# Minibinder substitutions against an integron-associated effector binding protein

The site on this target, an integron-associated effector binding protein domain-containing protein from Bacilli, posed a problem of mixed chemistry. Leucine, isoleucine, proline and aromatic side chains lay close to acidic and other polar groups. A binder had to cover the nonpolar surface without stripping water from charges that it could not pair. Every effect on binding described here, like every structure, was computed with a predictive model and not measured.

Target sequence: MSKSIHGLKIRTNNQQLHPILDLWSRVPNMELKGAIYAVYFNYESDFTGDYDLLVGNETAKFEETILLNDGNYLEIPVKTASPSGVDEAWQKIWRDAKINQVRTYQTDFEYYAEDGSIKIFLSI

Starting binder sequence: MKREVTKDYLLDESKSAKSKPKSKDERPSIDIKVIQNGNIYKVTLKYKNVDKIYQNRLYSLLIKSVLEEEFGITSNLKLEDLKDGSILVSPL

Predicted structure:
């Protein structure tokens, strides 16, 4: 059963950090309840190209939405003891040749659990 | 000798439709200070009214954004937490 995530959406890439920062700066004011998803989708190509980024959750009342891919995911835990853990995880993903060979770029997402844990899910 | 940059980021609450008026002390904000010493940058972040769940994501974005904007740094970076609460940033 696939999940529909509702939230705020932008189109950007990994070389343009300001749009991503702006999106995340708006998230506290969305007043989301429950877990938070940051979903990457509609990739132009791979992680080096343009994509859509939507931040939200299943119950948010926002017009923009994305249906999480119903296929398989590679789960990558984030070291939350490190304040830069999300960035470190993405850097490892981008440098890993085996991961790059299997990623399908359907929907990838960061999952921010209510208990403070974070995981990255990569469509494979 | 060394360059120092201080930035204050007020997070945009206007995105919250029909929100109640907030006092100035309730607005989410982030102060960032960067001290450059050669190829190493010492960064201090002070969060105000920012939930801890968001801080991890904002942390690296803010640091990279300030280093790119103010110092022209576009390379991959190593971030290392220091015991005094600051961050040591260097090229990979």
């Amino acid at each position: 059963m696939s999940k529909s995530i509702h939230g705020l959406k932008i189109r950007t890439n990994n070389q343009q950090l300001h749009p991503i920062l702006d999106l995340w700066s708006r998230v506290p004011n969305m007043e989301l309840k429950g877990a938070i998803y940051a979903v990457y989708f509609n990739y132009e190509s791979d992680f080096t190209g343009d994509y859509d980024l939507l931040v939200g959750n299943e119950t948010a009342k926002f017009e923009e939405t994305i249906l999480l891919n119903d296929g398989n995911y590679l789960e990558i835990p984030v070291k939350t003891a490190s304040p830069s853990g999300v960035d470190e995880a993405w850097q490892k993903i981008w440098r890993d040749a085996k991961i790059n060979q299997v990623r399908t770029y359907q929907t990838d997402f960061e999952y921010y659990a209510e208990d403070g844990s974070i995981k990255i899910f990569l469509s494979i | 000798m060394k360059r120092e940059v201080t930035k204050d980021y007020l997070l945009d609450e206007s995105k919250s439709a029909k929100s109640k008026p907030k006092s100035k002390d309730e607005r989410p904000s982030i102060d960032i200070k960067v001290i450059q010493n050669g190829n190493i940058y010492k960064v201090t972040l002070k969060y105000k009214n920012v939930d801890k769940i968001y801080q991890n994501r904002l942390y690296s974005l803010l640091i990279k954004s300030v280093l790119e904007e103010e110092f022209g740094i576009t390379s991959n970076l190593k971030l290392e937490d220091l015991k005094d609460g600051s961050i040591l940033v260097s090229p990979l």

All substitutions were in the binder. Each mutant was made from, and compared with, the baseline: the top-ranked design at that point, initially the starting binder.

## Glu13Asn and Lys15Trp

Together, the loop substitutions Glu13Asn and Lys15Trp left predicted binding about the same. Asn13 sat more closely against the target's Asn29. Trp15 removed a positive charge from beside target Arg26 and lay against both that arginine and target Leu8. Elsewhere, however, binder Arg57 lost its hydrogen bond to target Tyr40 and its salt bridge to target Glu110, which may have cancelled any local gain. Neither substitution was kept.

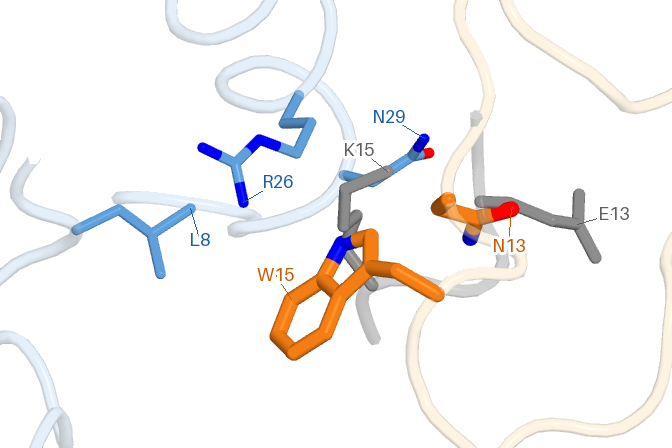
Lys15Trp and Glu13Asn, with the old binder laid onto the new pose, old side chains in gray, new ones in orange and target Leu8, Arg26 and Asn29 in blue. Only one of the repeated predictions is pictured each time, with dashes for its possible hydrogen bonds; the text goes by what most predictions agree on, which may be fewer bonds.

## Ser65Val and Asn76Asp

With Ser65Val in the first helix and Asn76Asp in a loop, predicted binding was stronger. Ser65 had only grazed the target's Leu17 and Leu21, whereas valine settled against both and against target His18, a plausible benefit of matching a nonpolar side chain to a leucine patch. Asn76 had no consistent partner, while Asp76 brought a negative charge just within reach of target Arg95. Their contributions could not be separated, and both entered the baseline.

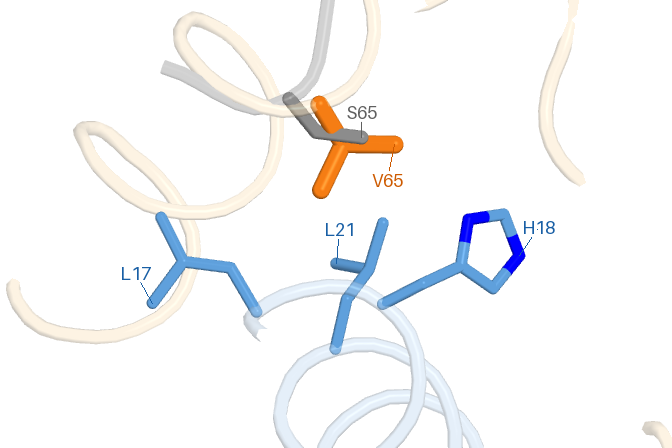
Ser65Val beside target Leu17, His18 and Leu21.

## Leu61Tyr

The helix mutant Leu61Tyr ranked level with the baseline. Tyrosine covered the same hydrophobic target residues as leucine had: Leu17, Ile20, Leu21 and Trp24. Nearby contacts shifted, with binder Leu58 reaching target Ser25 and binder Asn56 losing hydrogen bonds to the target backbone. The patch apparently had room for a ring but gave no net reward for it, so Leu61 stayed.

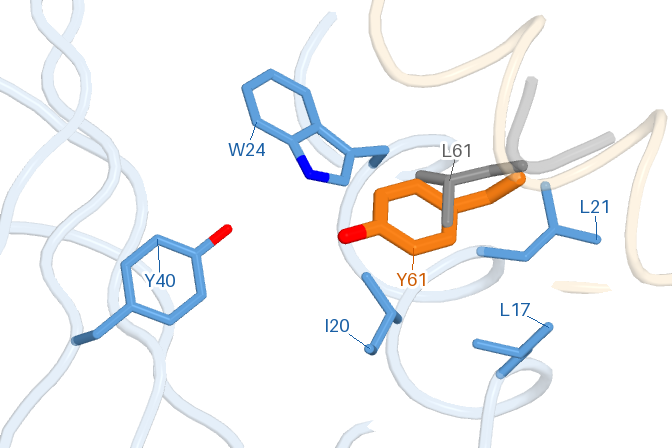
Leu61Tyr among target Leu17, Ile20, Leu21, Trp24 and Tyr40.

## Tyr54Asp

Computed binding hardly moved with Tyr54Asp, near the start of the same helix. Tyrosine had rested on the target's Trp24, Val27, Pro28 and Ile36, while aspartate only skimmed the surface. Trading an aromatic ring for a charge beside nonpolar residues would usually be costly. New contacts from binder Tyr9 to target Leu21 and Ser25 may have compensated, but the tolerance was not clearly explained. The baseline kept Tyr54.

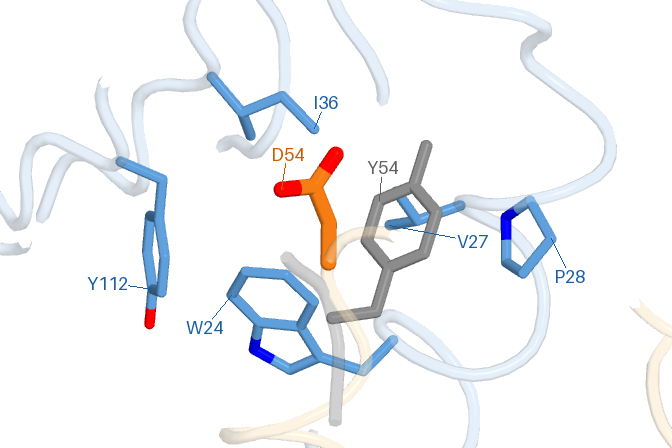
Tyr54Asp with target Trp24, Val27, Pro28, Ile36 and Tyr112.

## Glu69Gln

Glu69Gln, farther along the helix, had a neutral predicted effect and was not carried forward. Both the acid and the amide formed a hydrogen bond with the target's His18, suggesting that this contact did not need a negative charge.

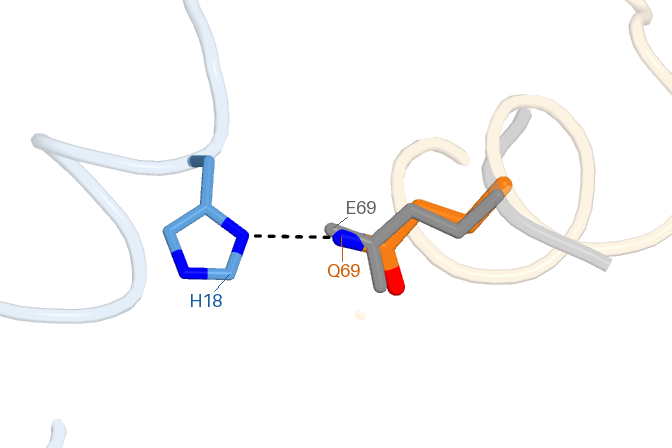
Glu69Gln next to target His18.

## Asp12Asn

By the model, the loop mutant Asp12Asn was about as likely to bind as the baseline. Aspartate had hydrogen-bonded to target Asn29. Asparagine held that residue through its backbone, bonded to target Asp22 and Ser25, and touched target Arg26. An amide can donate hydrogen bonds where a carboxylate cannot, which fitted the new partners. Meanwhile binder Asn56 and Ser60 lost contacts with target Val86 and Asp87, respectively. Asp12 was retained.

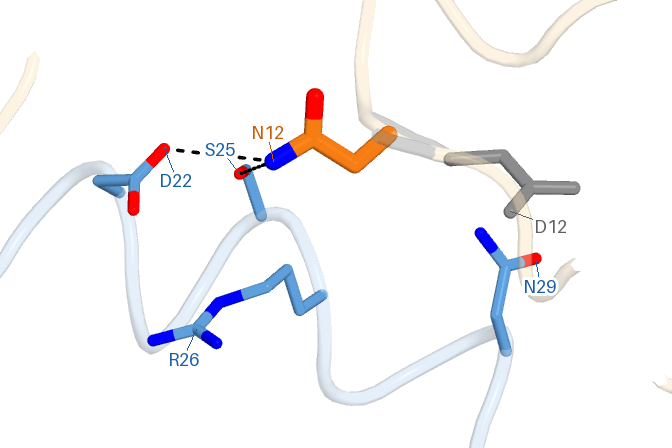
Asp12Asn with target Asp22, Ser25, Arg26 and Asn29.

## Leu79Tyr

Leu79Tyr, in the fourth strand, raised computed binding. Leucine had reached only Ser84 of the target. Tyrosine extended along the target helix over Ser84, Asp87 and Glu88 and hydrogen-bonded to Asp87. A ring tipped with a hydroxyl probably suited this acidic surface better than a plain hydrocarbon. Binder Asp76 and the backbone of binder Leu77 also engaged target Gln91, although some contact with target Pro83 was lost. Tyr79 joined the baseline.

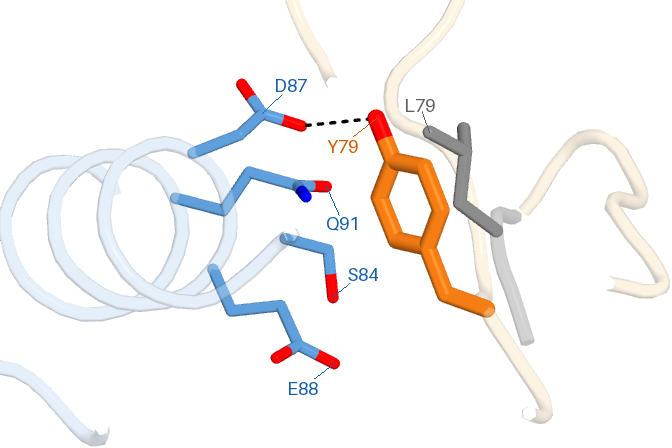
Leu79Tyr alongside target Ser84, Asp87, Glu88 and Gln91.

## Tyr54Trp and Leu77Asn

Combining Tyr54Trp in the helix with Leu77Asn in the fourth strand made predicted binding far weaker. Tryptophan stayed on target Val27 and Pro28 but exchanged target Ile36 for Trp24. Asn77 lost the backbone hydrogen bond that leucine had made to target Gln91. Since asparagine has the same backbone groups, the strand may have shifted, though the bulkier ring at position 54 could also have contributed. Both substitutions were dropped.

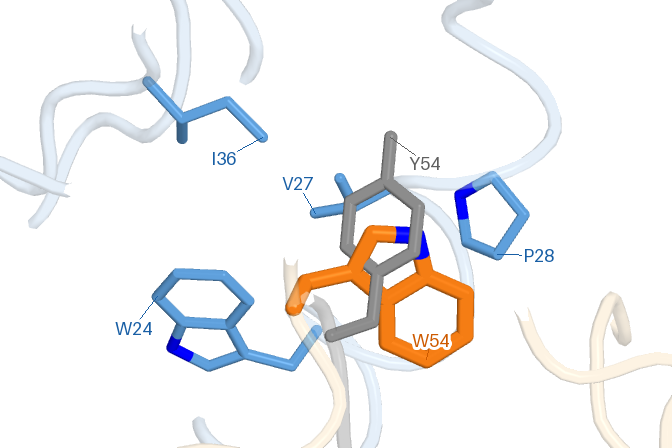
Tyr54Trp with target Trp24, Val27, Pro28 and Ile36.

## Glu13Ile and Asn56Thr

The mutant carrying Glu13Ile in the loop and Asn56Thr in the helix ranked about the same as the baseline. Ile13 lay against target Asn29 and bonded to it through the backbone, where glutamate had made only glancing contact. Thr56 kept asparagine's contact with target Ile118 and added target Pro83. Against these gains, a hydrogen bond between the backbones of binder Asp12 and target Ser25 disappeared. The baseline was unchanged.

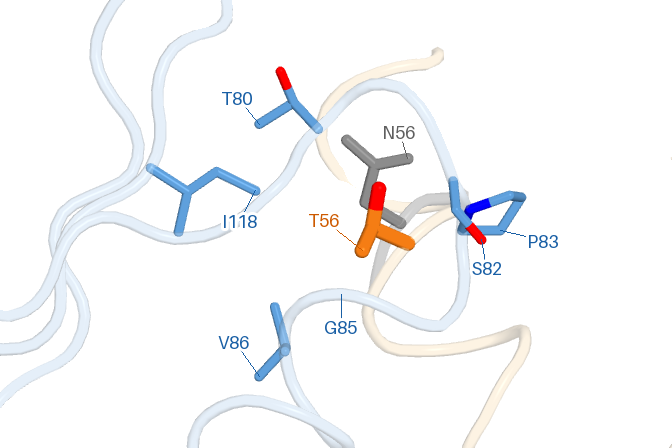
Asn56Thr with target Thr80, Ser82, Pro83, Gly85, Val86 and Ile118.

## Ser14Pro and Ser60Leu

For Ser14Pro in the loop plus Ser60Leu in the helix, the predicted effect was strongly negative. Position 14 still touched target Asn29, and Leu60 spread over target Pro83, Ser84, Val86 and Asp87, where serine had met only Asp87. Yet binder Asp12 lost its backbone bond to target Ser25, and binder Asn56 left target Ile118. Leucine may have crowded a close approach, or proline may have constrained the loop. The pair left the cause open, and neither was kept.

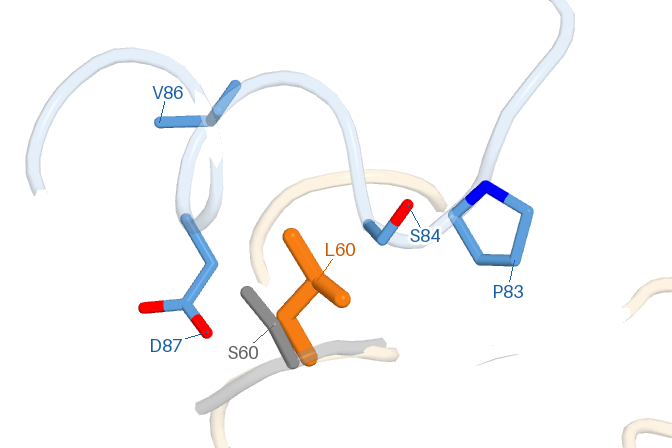
Ser60Leu facing target Pro83, Ser84, Val86 and Asp87.

## Lys64Tyr and Tyr79Thr

Lys64Tyr in the helix and Tyr79Thr in the fourth strand sent computed binding sharply down. Tyr64 preserved lysine's contacts with target Leu17 and Asp87 and bonded to target Gln91, but could not replace the salt bridge to Asp87. The short Thr79 scarcely reached target Ser84 and gave up tyrosine's hydrogen bond to the same Asp87. That carboxylate thus lost polar partners at both positions, a likely reason for the drop. Lys64 and Tyr79 remained.

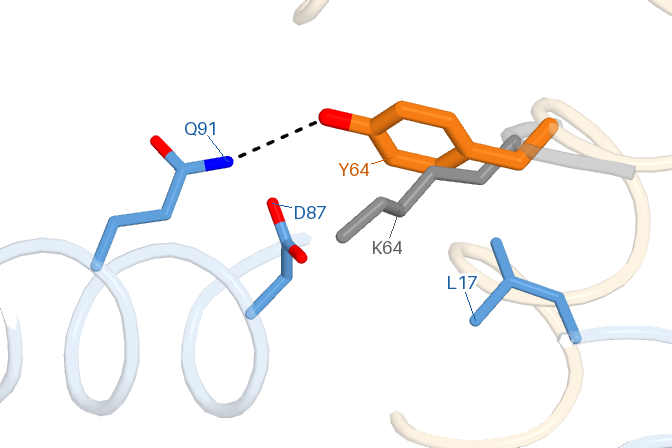
Lys64Tyr with target Leu17, Asp87 and Gln91.

## Ser90Arg

Predicted binding was essentially unchanged by Ser90Arg in the fifth strand. Neither side chain made lasting contact with the target, so the added charge apparently had nothing there to pair with. It was not adopted.

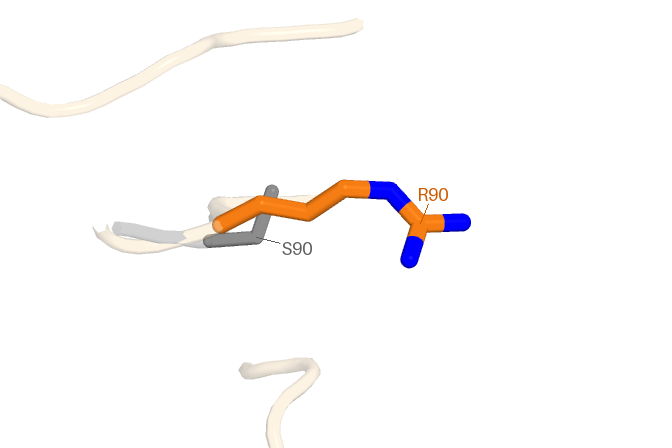
Ser90Arg, with no target residue near enough to be drawn.

## Tyr59Gly

Tyr59Gly, in the helix, made predicted binding much stronger and was carried forward. Tyrosine had leaned on the target's Pro83 and Ser84, while glycine barely met Pro83. The gains appeared elsewhere: binder Tyr9 hydrogen-bonded to target Asp22, binder Leu11 reached target Pro28, and binder Asp12 rearranged its backbone bonding to target Ser25.

Glycine usually destabilizes a helix, and the local contacts alone did not explain the result. One interpretation was that the ring had acted as a wedge, and its removal let the whole binder seat better.

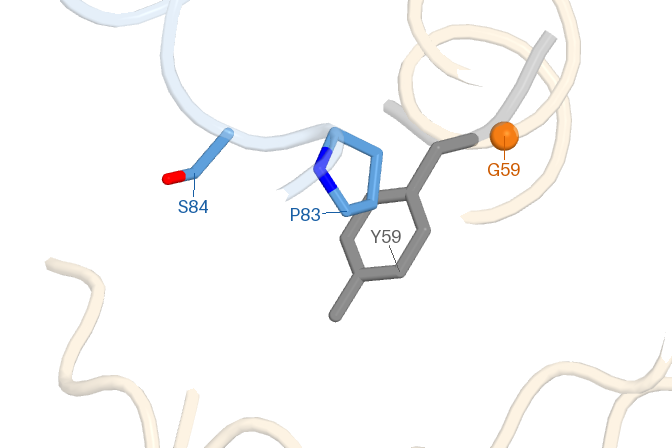
Tyr59Gly beside target Pro83 and Ser84.

## Val65Tyr

The helix mutant Val65Tyr ranked on a par with the new baseline. Tyrosine kept valine's contacts with target His18 and Leu21 but not with Leu17. Binder Leu62 also parted from target Leu21, and binder Glu69 lost its bond to target His18. The larger residue seemed to fit at its neighbors' expense, and Val65 stayed.

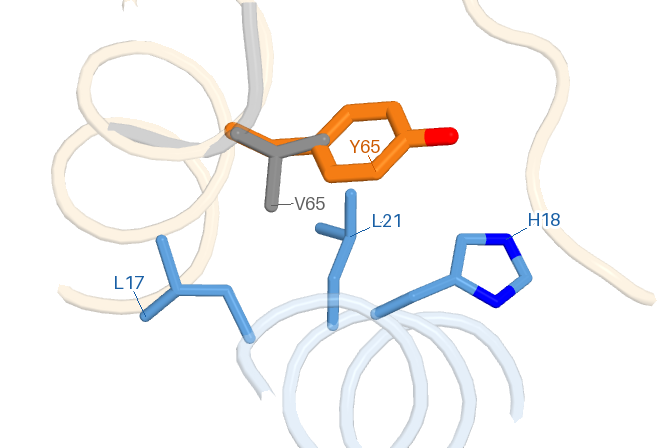
Val65Tyr with target Leu17, His18 and Leu21.

## Tyr54Ala and Tyr79Ile

With Tyr54Ala in the helix and Tyr79Ile in the fourth strand, the design was far less likely to bind, by the model. Alanine kept target Pro28 but lost target Val27 and Ile36. Isoleucine kept target Ser84 but lost target Asp87 and Glu88, including the hydrogen bond. Binder Tyr9 also came away from the target. Because Tyr54Asp had been tolerated and Leu79Tyr had helped, position 79 was the likelier cause, though those comparisons used earlier baselines. The mutant was set aside.

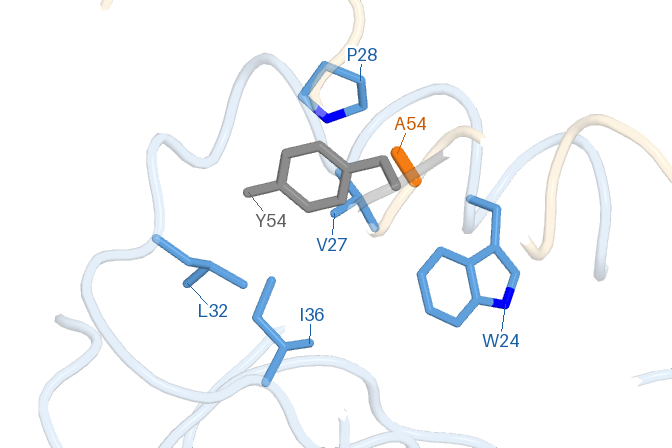
Tyr54Ala with target Trp24, Val27, Pro28, Leu32 and Ile36.

## Leu11Glu and Lys64Ala

The combination of Leu11Glu in the loop and Lys64Ala in the helix ranked worse and was not kept. Leu11 had lain on target Ser25 and Pro28, whereas glutamate, which favors water, found no stable partner. Ala64 lost the salt bridge to target Asp87 and only brushed target Leu17. Either the lost nonpolar contact or the lost charge pair could have accounted for the decline.

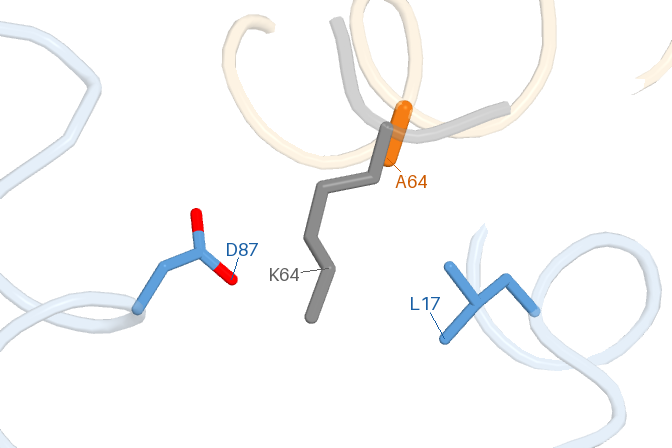
Lys64Ala near target Leu17 and Asp87.

## Ile53Arg

Ile53Arg, early in the helix, left computed binding about where it was. Isoleucine had touched target Ile36 and Tyr112. Arginine kept Ile36, reached target Glu114 and hydrogen-bonded to the target backbone at Leu32 and Gly34. The cost of removing water from its charge, or the loss of the bond from binder Tyr9 to target Asp22, may have offset these additions. Ile53 was retained.

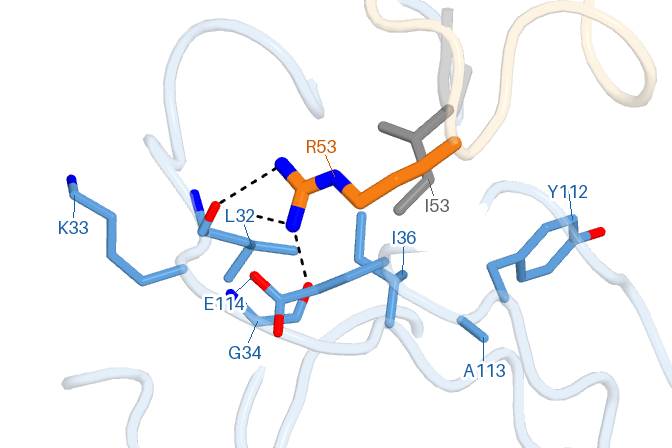
Ile53Arg with target Leu32, Gly34, Ile36, Tyr112 and Glu114 among the residues drawn.

## The design with Tyr59Gly, Ser65Val, Asn76Asp and Leu79Tyr

The top-ranked design of the series carried Tyr59Gly, Ser65Val, Asn76Asp and Leu79Tyr. Its predicted binding was far stronger than that of the starting binder, and its interface was modelled with confidence.

Final binder sequence: MKREVTKDYLLDESKSAKSKPKSKDERPSIDIKVIQNGNIYKVTLKYKNVDKIYQNRLGSLLIKVVLEEEFGITSDLKYEDLKDGSILVSPL

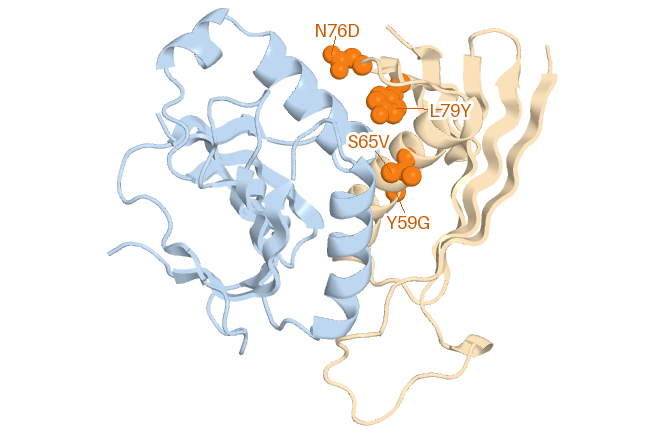
The whole final complex, with the target in pale blue, the binder in pale orange and the side chains that differ from the start as orange spheres.

## What the predictions favored

The predictions favored a binder helix that laid nonpolar side chains (Leu58, Leu61, Leu62 and Val65) across the target's Leu17, Ile20, Leu21 and Trp24. Aliphatic residues sufficed, since tyrosine at 61 or 65 added nothing. Binder Arg57 paired with target Tyr40 and Glu110, although it was never varied. Opposite target Pro83, glycine was strongly preferred to tyrosine at binder position 59. Bulk at position 60 also looked risky, but was tested only alongside a loop proline.

On the polar side, the predictions favored giving target Asp87 partners: a long, hydrogen-bonding aromatic at binder position 79 and, on evidence from paired substitutions only, lysine at 64. Binder Asp76 paired with target Arg95, and the backbone of binder Leu77 held target Gln91.

Binder positions 12, 13, 15, 53, 56, 69 and 90 accepted the substitutions tried without predicted gain, and position 54 tolerated aspartate. The changes to avoid were a bulky ring at 59 and stripping partners from target Asp87. Polar replacements for binder Leu11 or Leu77 also appeared in mutants with weaker predicted binding, though neither was tested alone.